# Mutations in a minibinder against a Pseudonocardiaceae phosphoglycerate mutase

The binder covered a surface of Pseudonocardiaceae phosphoglycerate mutase formed mainly by loops rich in tryptophan and proline, together with an adjoining stretch of helix. All structures and binding changes described here were computed, not measured.

Target sequence: MVEIRLIRHGQTIGYHADLGLTDLGRQQAAAKAAELAGTLRPGEPVRIVHAPLVRAAETAGEIARGLVAAGFGLAGTDPTVDRRFDNFRLWCGNRALDPTEAYAVYAEALEGDRSSRPPWFDEMDQFWKILAAGEDPITYWLTQPTQHWEPAALAVRRFWHGMVGSARDAVPGLRLLVATHSGCIRAVAAAAFGYDPGEPENTEDVRIVLPVGGERGRLTYRGRTVEVVAPTTAAPPWVSDVTSHHQAEEPTPARL

Starting 64-residue minibinder: MTEEAFAERLYWLKVMLEVLLANPKTANENFEKQRKQFEILAKSGDQEIIDKLEFVKKYLKERQ

Folding the sequences together gives this model.
């Protein structure tokens, strides 16, 4: 069996740029490491991967530091980037950008001539205005028929591809820790439960248990456990056949 | 657009068509918003997109 924890990053300084964790966010990640260390047995294999943005990378780093300090060994390259667990994205002309990257382009377009605004502008504007009003932009993303946002169903398939791929050649008993973003974690849980269970707290996790070679598993969130079925086997066309958790040690050219 | 970017966007649109068919309340409105993008990609010769567009058009007709 493989246990996978999808962990929301710690509290961030902000969402308008690729900013790291607050002091509280670092404390949250350190506390999460202590919690996880309490659930591990000596010699249990641990892997840590994360989404590309700094807030996810720093969360993974704090968890890794705490686990190492508690005496647990990690793979020599961990924490590593695994883009299969990236945030949901916006299609901006010729590539997908996460909401933080998309905001930079949106903010420039907002300052410019209204006639020059790209087709995706209104969907980013709508998302950002909900966020700026202190409302729930993830409910908008989960429920609205958008044209430029990555569909929630696609984000769920992408996360399952990452989880199944990680379980395919896993050592039995592997604990895989994934530092990522609330929207995708929430979408995975909502698909499993058949309803939106709400926004996870910083460093709160969704737990998935899969057999090695992963076909069927169990998902646990907030004390509720359901049986889940891995999605169909077809990889999305942009995902490499090579083990993707070893790929981008640095920013990729896809940021064009 | 690179081949990889084109393949990725095509897959996004394929999933959007699946979601559209699963959500009848928004199907007509969402299809009209996305029609031009689907038609541009259908000109690439992707039979799966062509077939899905045909199914969406038939589905929307039957609900009138």
């Amino acid at each position: 069996m493989v246990e996978i924890r999808l962990i929301r990053h710690g509290q961030t300084i902000g969402y308008h740029a690729d900013l790291g964790l607050t002091d509280l966010g670092r404390q949250q990640a350190a506390a999460k490491a202590a919690e996880l260390a309490g659930t591990l047995r000596p010699g249990e294999p641990v892997r840590i991967v994360h989404a590309p943005l700094v807030r996810a990378a720093e969360t993974a780093g704090e968890i890794a530091r705490g686990l190492v300090a508690a005496g647990f060994g990690l793979a020599g390259t961990d924490p590593t980037v695994d883009r299969r667990f990236d945030n949901f994205r916006l299609w901006c002309g010729n590539r997908a950008l996460d909401p933080t990257e998309a905001y930079a382009v949106y903010a420039e377009a907002l300052e410019g001539d209204r006639s020059s605004r790209p087709p995706w502008f209104d969907e980013m504007d709508q998302f950002w205005k909900i966020l700026a009003a202190g409302e729930d932009p993830i409910t908008y993303w989960l429920t609205q028929p958008t044209q430029h946002w990555e569909p929630a169903a696609l984000a769920v398939r992408r996360f399952w591809h990452g989880m199944v791929g990680s379980a395919r050649d896993a050592v039995p008993g592997l604990r895989l820790l994934v530092a990522t973003h609330s929207g995708c974690i929430r979408a995975v849980a909502a698909a499993a439960f058949g309803y939106d269970p709400g926004e996870p707290e910083n460093t709160e996790d969704v737990r998935i248990v899969l057999p090695v070679g992963g076909e069927r598993g169990r998902l646990t969130y907030r004390g509720r456990t359901v049986e889940v079925v891995a999605p169909t086997t077809a990889a999305p066309p942009w995902v490499s056949d090579v083990t993707s958790h070893h790929q981008a040690e640095e920013p990729t050219p896809a940021r064009l | 657009m690179t081949e990889e970017a084109f393949a990725e966007r095509l897959y996004w649109l394929k999933v959007m068509l699946e979601v559209l068919l699963a959500n009848p309340k928004t199907a007509n409105e969402n299809f009209e918003k996305q029609r031009k993008q689907f038609e541009i990609l259908a000109k690439s010769g992707d039979q799966e997109i062509i077939d899905k567009l045909e199914f969406v058009k038939k589905y929307l007709k039957e609900r009138q």

In the starting model, the binder's first helix lay across target residues including Trp91, Pro151, Leu154 and Trp238, with salt bridges to Arg89 and Arg157. Its second helix met target Pro145 and Gln147. Each step mutated the best design so far, called the reference, and was compared with it.

## Step 1: E3K + R9Q + I50L

Binder Arg9 rested against target Trp91 and hydrogen-bonded to the Gln147 backbone, whereas binder Glu3 and Ile50 had no persistent target contacts. Predicted binding was improved, and the variant became the reference. Gln9 both touched and hydrogen-bonded to Trp91, and binder Gln34 gained a hydrogen bond to Gln147. Lys3 and Leu50 stayed off the interface. No single mutation could be credited.

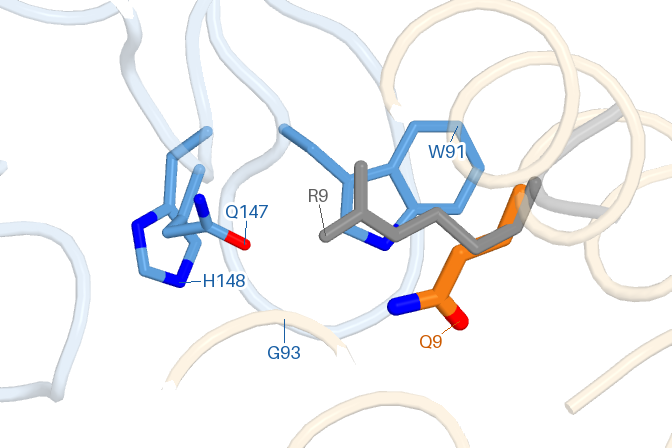
R9Q near target Trp91 and Gln147, with the old side chain in gray, the new one in orange and target residues in blue. Dashes in these pictures mark polar contacts in a single prediction; the discussion ignores those that don't recur across predictions.

## Step 2: Q9S + Y11E + E18D

Binder Gln9 engaged target Trp91, and binder Glu18 paired with Arg157. Binder Tyr11 lay against Leu154, Pro236, Pro237 and Trp238 and hydrogen-bonded to the Ala234 backbone. The combination was predicted to diminish binding sharply, and no reliable binding mode emerged. The shorter serine and aspartate may have fallen short of their partners, although the effects were not separated.

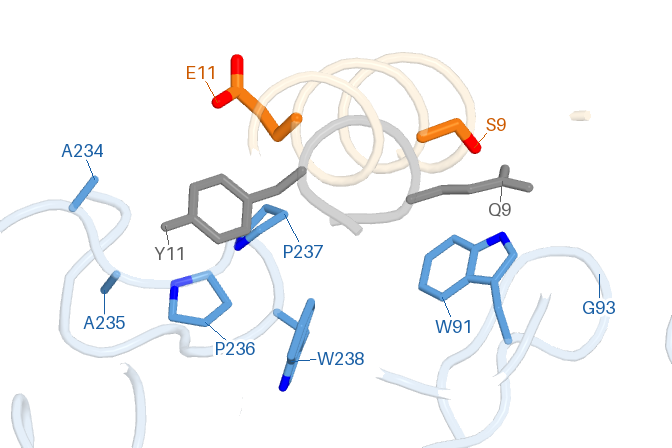
Y11E and Q9S with target Trp91, Ala234, Pro237 and Trp238.

## Step 3: W12Y

Binder Trp12 sat at the center of the interface, among target Arg89, Leu90, Trp91, Ala96, Trp149, Glu150, Leu154 and Trp238. Tyrosine was predicted to boost binding and was carried forward. It gave up Arg89 and Leu90, kept the other neighbors and added Pro151. Elsewhere, binder Met1, Met16 and Gln34 gained packing against Trp91, Pro145 and Gln147, respectively, while binder Glu8 lost Trp91 and Tyr11 lost Ala234 and Pro236. The smaller ring may have let the helix settle more favorably.

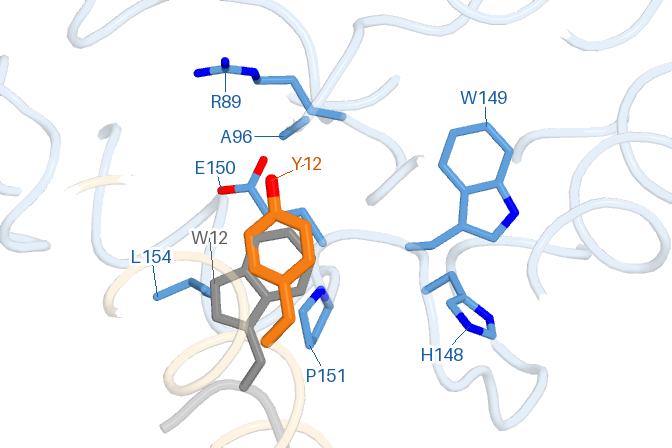
W12Y among target Arg89, Trp149, Glu150, Pro151 and Leu154.

## Step 4: K33H

Lys33, on the binder's second helix, leaned against target Gln147. The histidine variant was a much poorer predicted binder and could not be placed with confidence. A short, rigid ring perhaps could not follow this loop as the flexible lysine did.

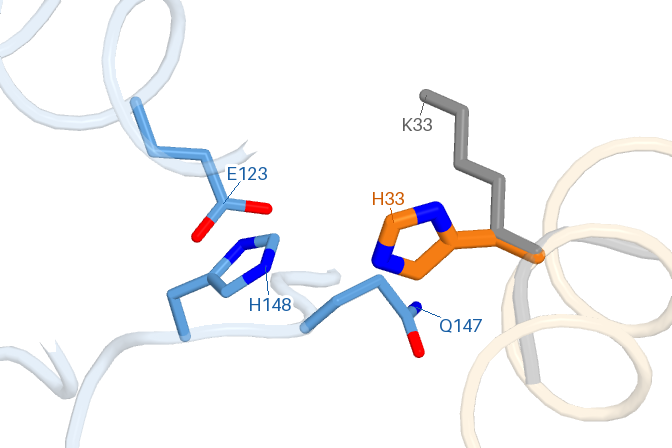
K33H overlaid on the reference pose, near target Glu123, Gln147 and His148.

## Step 5: Y12F

Binder Tyr12 was surrounded by target Trp91, Ala96, Trp149, Glu150, Pro151, Leu154 and Trp238. With phenylalanine, predicted binding was greatly reduced, and the binder's position became uncertain. Only the hydroxyl had been removed, suggesting that this site favored a ring bearing a polar group, as both tyrosine and tryptophan do. No specific hydrogen bond was identified to confirm this.

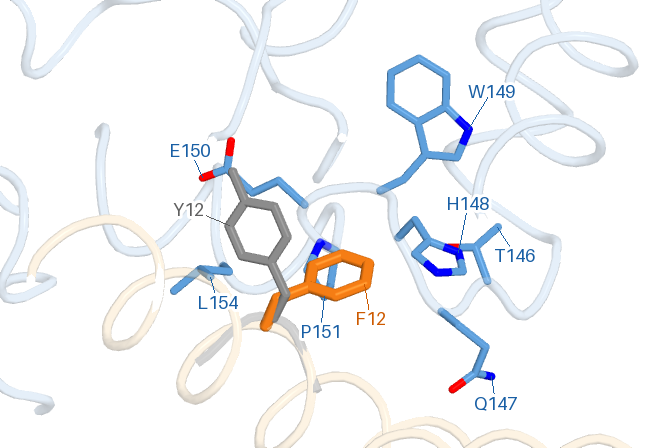
Y12F overlaid on the reference pose, beside target His148, Trp149, Glu150 and Pro151.

## Step 6: L20R

Leu20, on the binder's first helix, made a nonpolar contact with target Pro145. Arginine was predicted to destabilize the complex strongly, leaving no dependable model of its contacts. A long, charged side chain was probably ill suited to covering the proline ring.

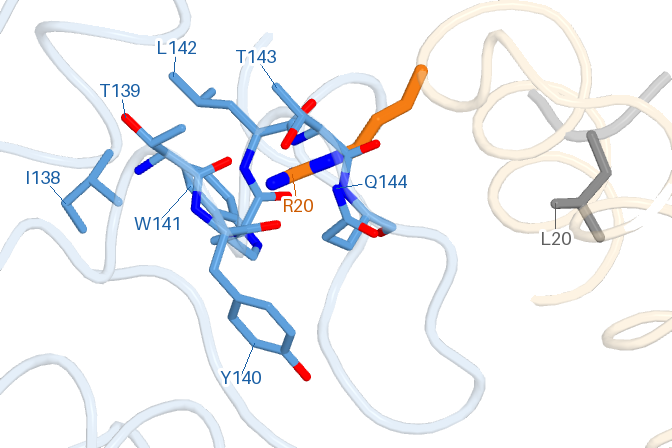
L20R overlaid on the reference pose, facing target Ile138 through Gln144.

## Step 7: V19K

Binder Val19 only grazed target Ala153. Predicted binding fell steeply with lysine, and no well-defined complex was obtained. So slight a contact does not explain the loss, though a charge at the edge of the interface might have been costly to bury.

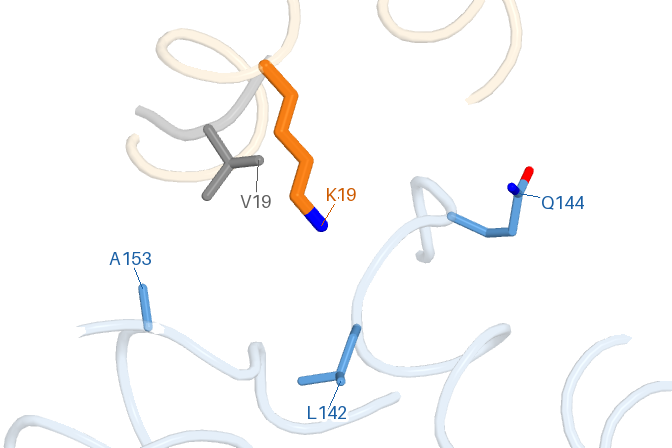
V19K overlaid on the reference pose, near target Leu142, Gln144 and Ala153.

## Step 8: E8K + V19W + L20F

Binder Glu8 formed a salt bridge with target Arg89 and touched Trp238, while binder Val19 and Leu20 bordered Ala153 and Pro145. This variant was a far poorer predicted binder, with no trustworthy placement. Lys8 may have repelled Arg89, and the aromatic rings may have crowded the interface, but their separate contributions were unknown.

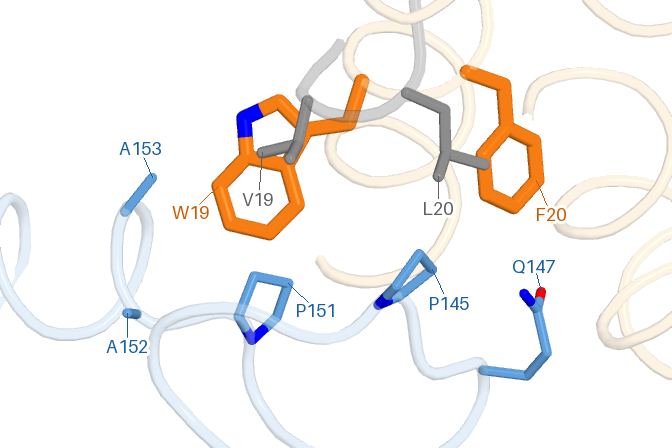
V19W and L20F overlaid on the reference pose, with target Pro145, Pro151 and Ala153.

## Step 9: Q9R

Binder Gln9, which contacted and hydrogen-bonded to target Trp91, was returned to the starting arginine. The reversion was predicted to stabilize the complex and gave the new reference. Arg9 lay against Trp91 and recovered the hydrogen bond to the Gln147 backbone, its length apparently allowing it to link both loops. The gain in step 1 may therefore have come from the other mutations, or the preference here may have changed with Tyr12.

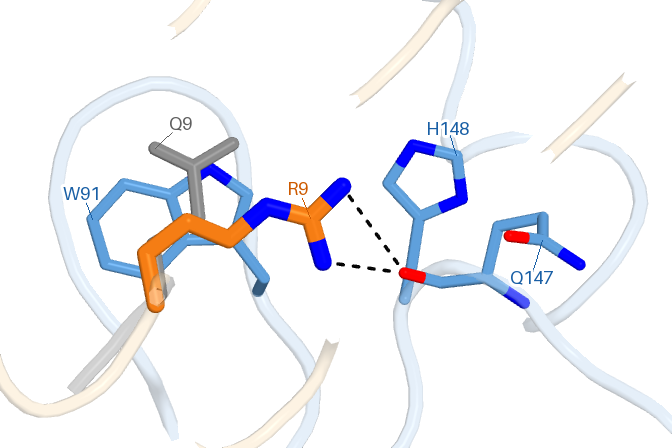
Q9R with target Trp91, Gln147 and His148.

## Step 10: R9L

Binder Arg9, spanning target Trp91 and Gln147, was replaced with leucine. The mutation was predicted to diminish binding severely, and the new contacts could not be assigned reliably. Leucine cannot donate the side-chain hydrogen bonds available to arginine and glutamine, so nonpolar contact alone seemed insufficient.

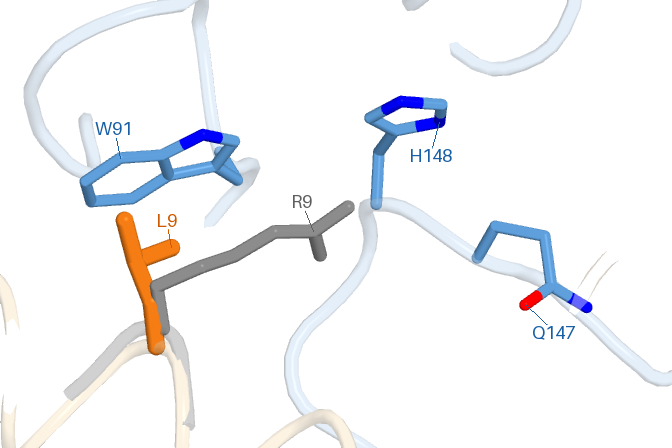
R9L overlaid on the reference pose, beside target Trp91, Gln147 and His148.

## Step 11: Y12W + L50I + K57N

Binder Tyr12 occupied the central site around target Trp149 and Pro151, while Leu50 and Lys57, on the binder's third helix, made no lasting target contact. Predicted binding was markedly reduced. The binder shifted, and Trp12 reached Arg89 and Leu90 in addition to the tyrosine's neighbors. Binder Glu8 regained Trp91, and Lys33 and Gln34 formed hydrogen bonds with target Gln147 and Thr146, respectively. However, binder Met1 lost Trp91, and Met16 lost Pro145 and Thr146. The larger ring may have displaced the helix, consistent with step 3, though the third-helix mutations could also have contributed.

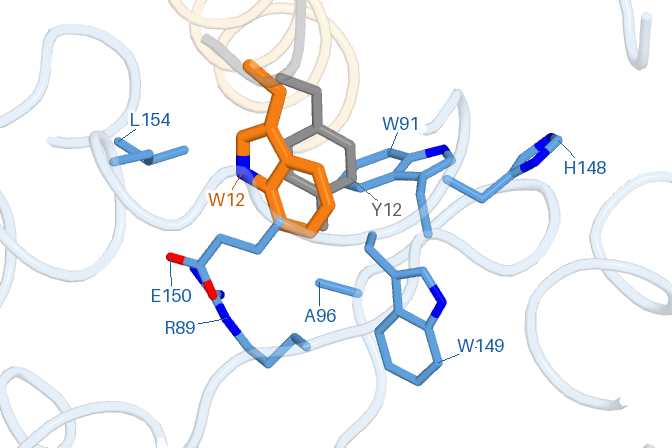
Y12W with the old binder overlaid on the new pose, among target Arg89, Trp91, Trp149 and Leu154.

## Step 12: E4W

Binder Glu4 made only glancing contact with target Trp238. Predicted binding was essentially unchanged, and the reference was retained. Trp4 settled against Trp238, but binder Ala7 lost contact with Pro237, possibly offsetting the gain.

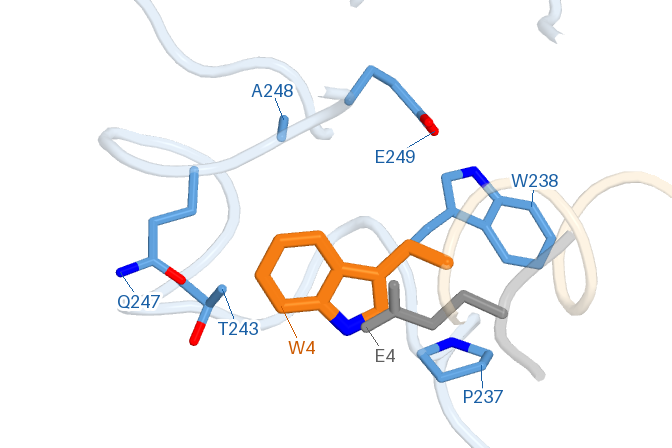
E4W near target Pro237 and Trp238.

## Step 13: Y12L

Leucine replaced binder Tyr12, whose ring contacted target Trp91, Trp149, Pro151 and their neighbors. The result was a much poorer predicted binder whose orientation was unresolved. Leucine probably lacked both the flat surface and the polar group suited to this site.

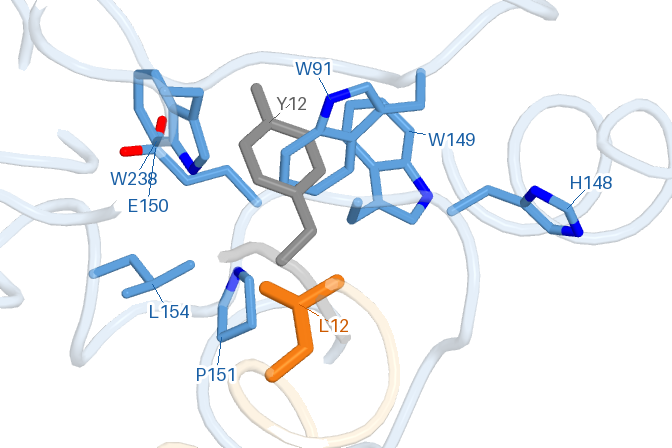
Y12L among target Trp91, Trp149, Pro151 and Trp238.

## Step 14: Y11E

Binder Tyr11 covered target Leu154, Pro237 and Trp238. Glutamate left predicted binding about the same and was not adopted. Glu11 kept those neighbors and added a salt bridge to target Arg157, which may have compensated for the missing ring. This suggested that the loss in step 2 arose from Q9S, E18D or the combination, rather than from Y11E alone.

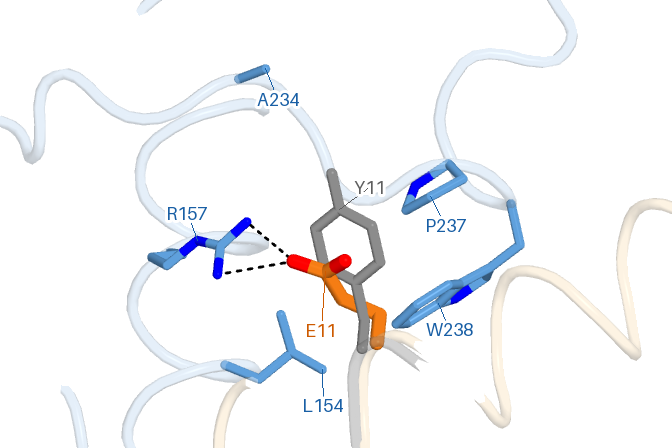
Y11E with target Leu154, Arg157, Pro237 and Trp238.

## Step 15: R9K + E18D + Q37L

Binder Arg9 linked target Trp91 and Gln147, binder Glu18 paired with Arg157, and binder Gln37 touched Gln147. Together the mutations were predicted to destabilize the complex greatly, and no credible arrangement was found. Charge was preserved, so reach or hydrogen-bonding geometry may have mattered. E18D also appeared in step 2 but was never tested alone.

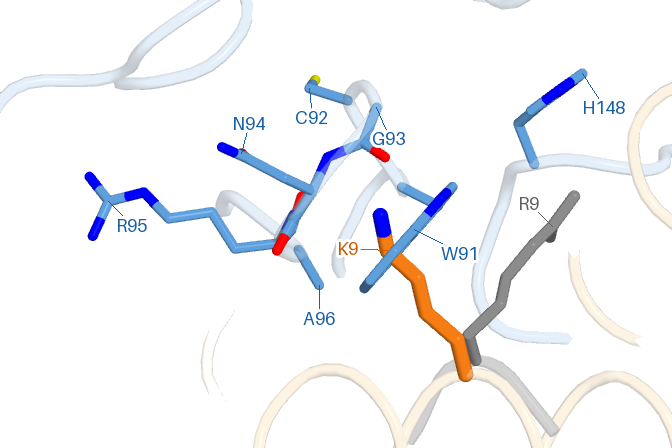
R9K overlaid on the reference pose, near target Trp91, Asn94 and His148.

## The final design and what the target favors

The best design was the reference from step 9, which carried E3K + W12Y + I50L. It was a far better predicted binder than the start, with a confidently modelled interface.

Final sequence: MTKEAFAERLYYLKVMLEVLLANPKTANENFEKQRKQFEILAKSGDQEILDKLEFVKKYLKERQ

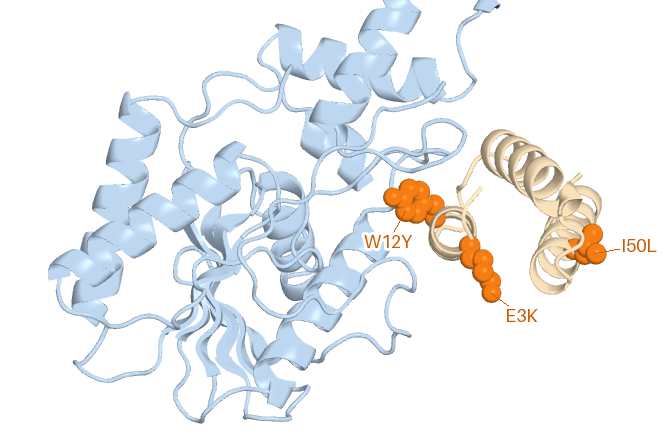
The final complex, with the target in pale blue, the binder in pale orange and side chains that differ from the start as orange spheres.

The predictions favored a first helix centered on tyrosine at position 12, ahead of tryptophan and far ahead of phenylalanine or leucine. Position 9 was best served by arginine, which joined target Trp91 to the Gln147 backbone. Binder Glu8 and Glu18 flanked this core with salt bridges to target Arg89 and Arg157, although neither was mutated alone. Nonpolar binder residues Val15, Met16 and Leu20 covered the patch around target Pro145, Pro151 and Leu154, while the long polar side chains of binder Lys33, Gln34 and Gln37 met Gln147.

Binder positions 4 and 11 tolerated tryptophan and glutamate, respectively, but the added contacts brought no predicted gain. The predictions argued against lysine at 19, arginine at 20, histidine at 33 and leucine at 9, and against combinations that shortened or reversed the charge of a salt-bridging glutamate.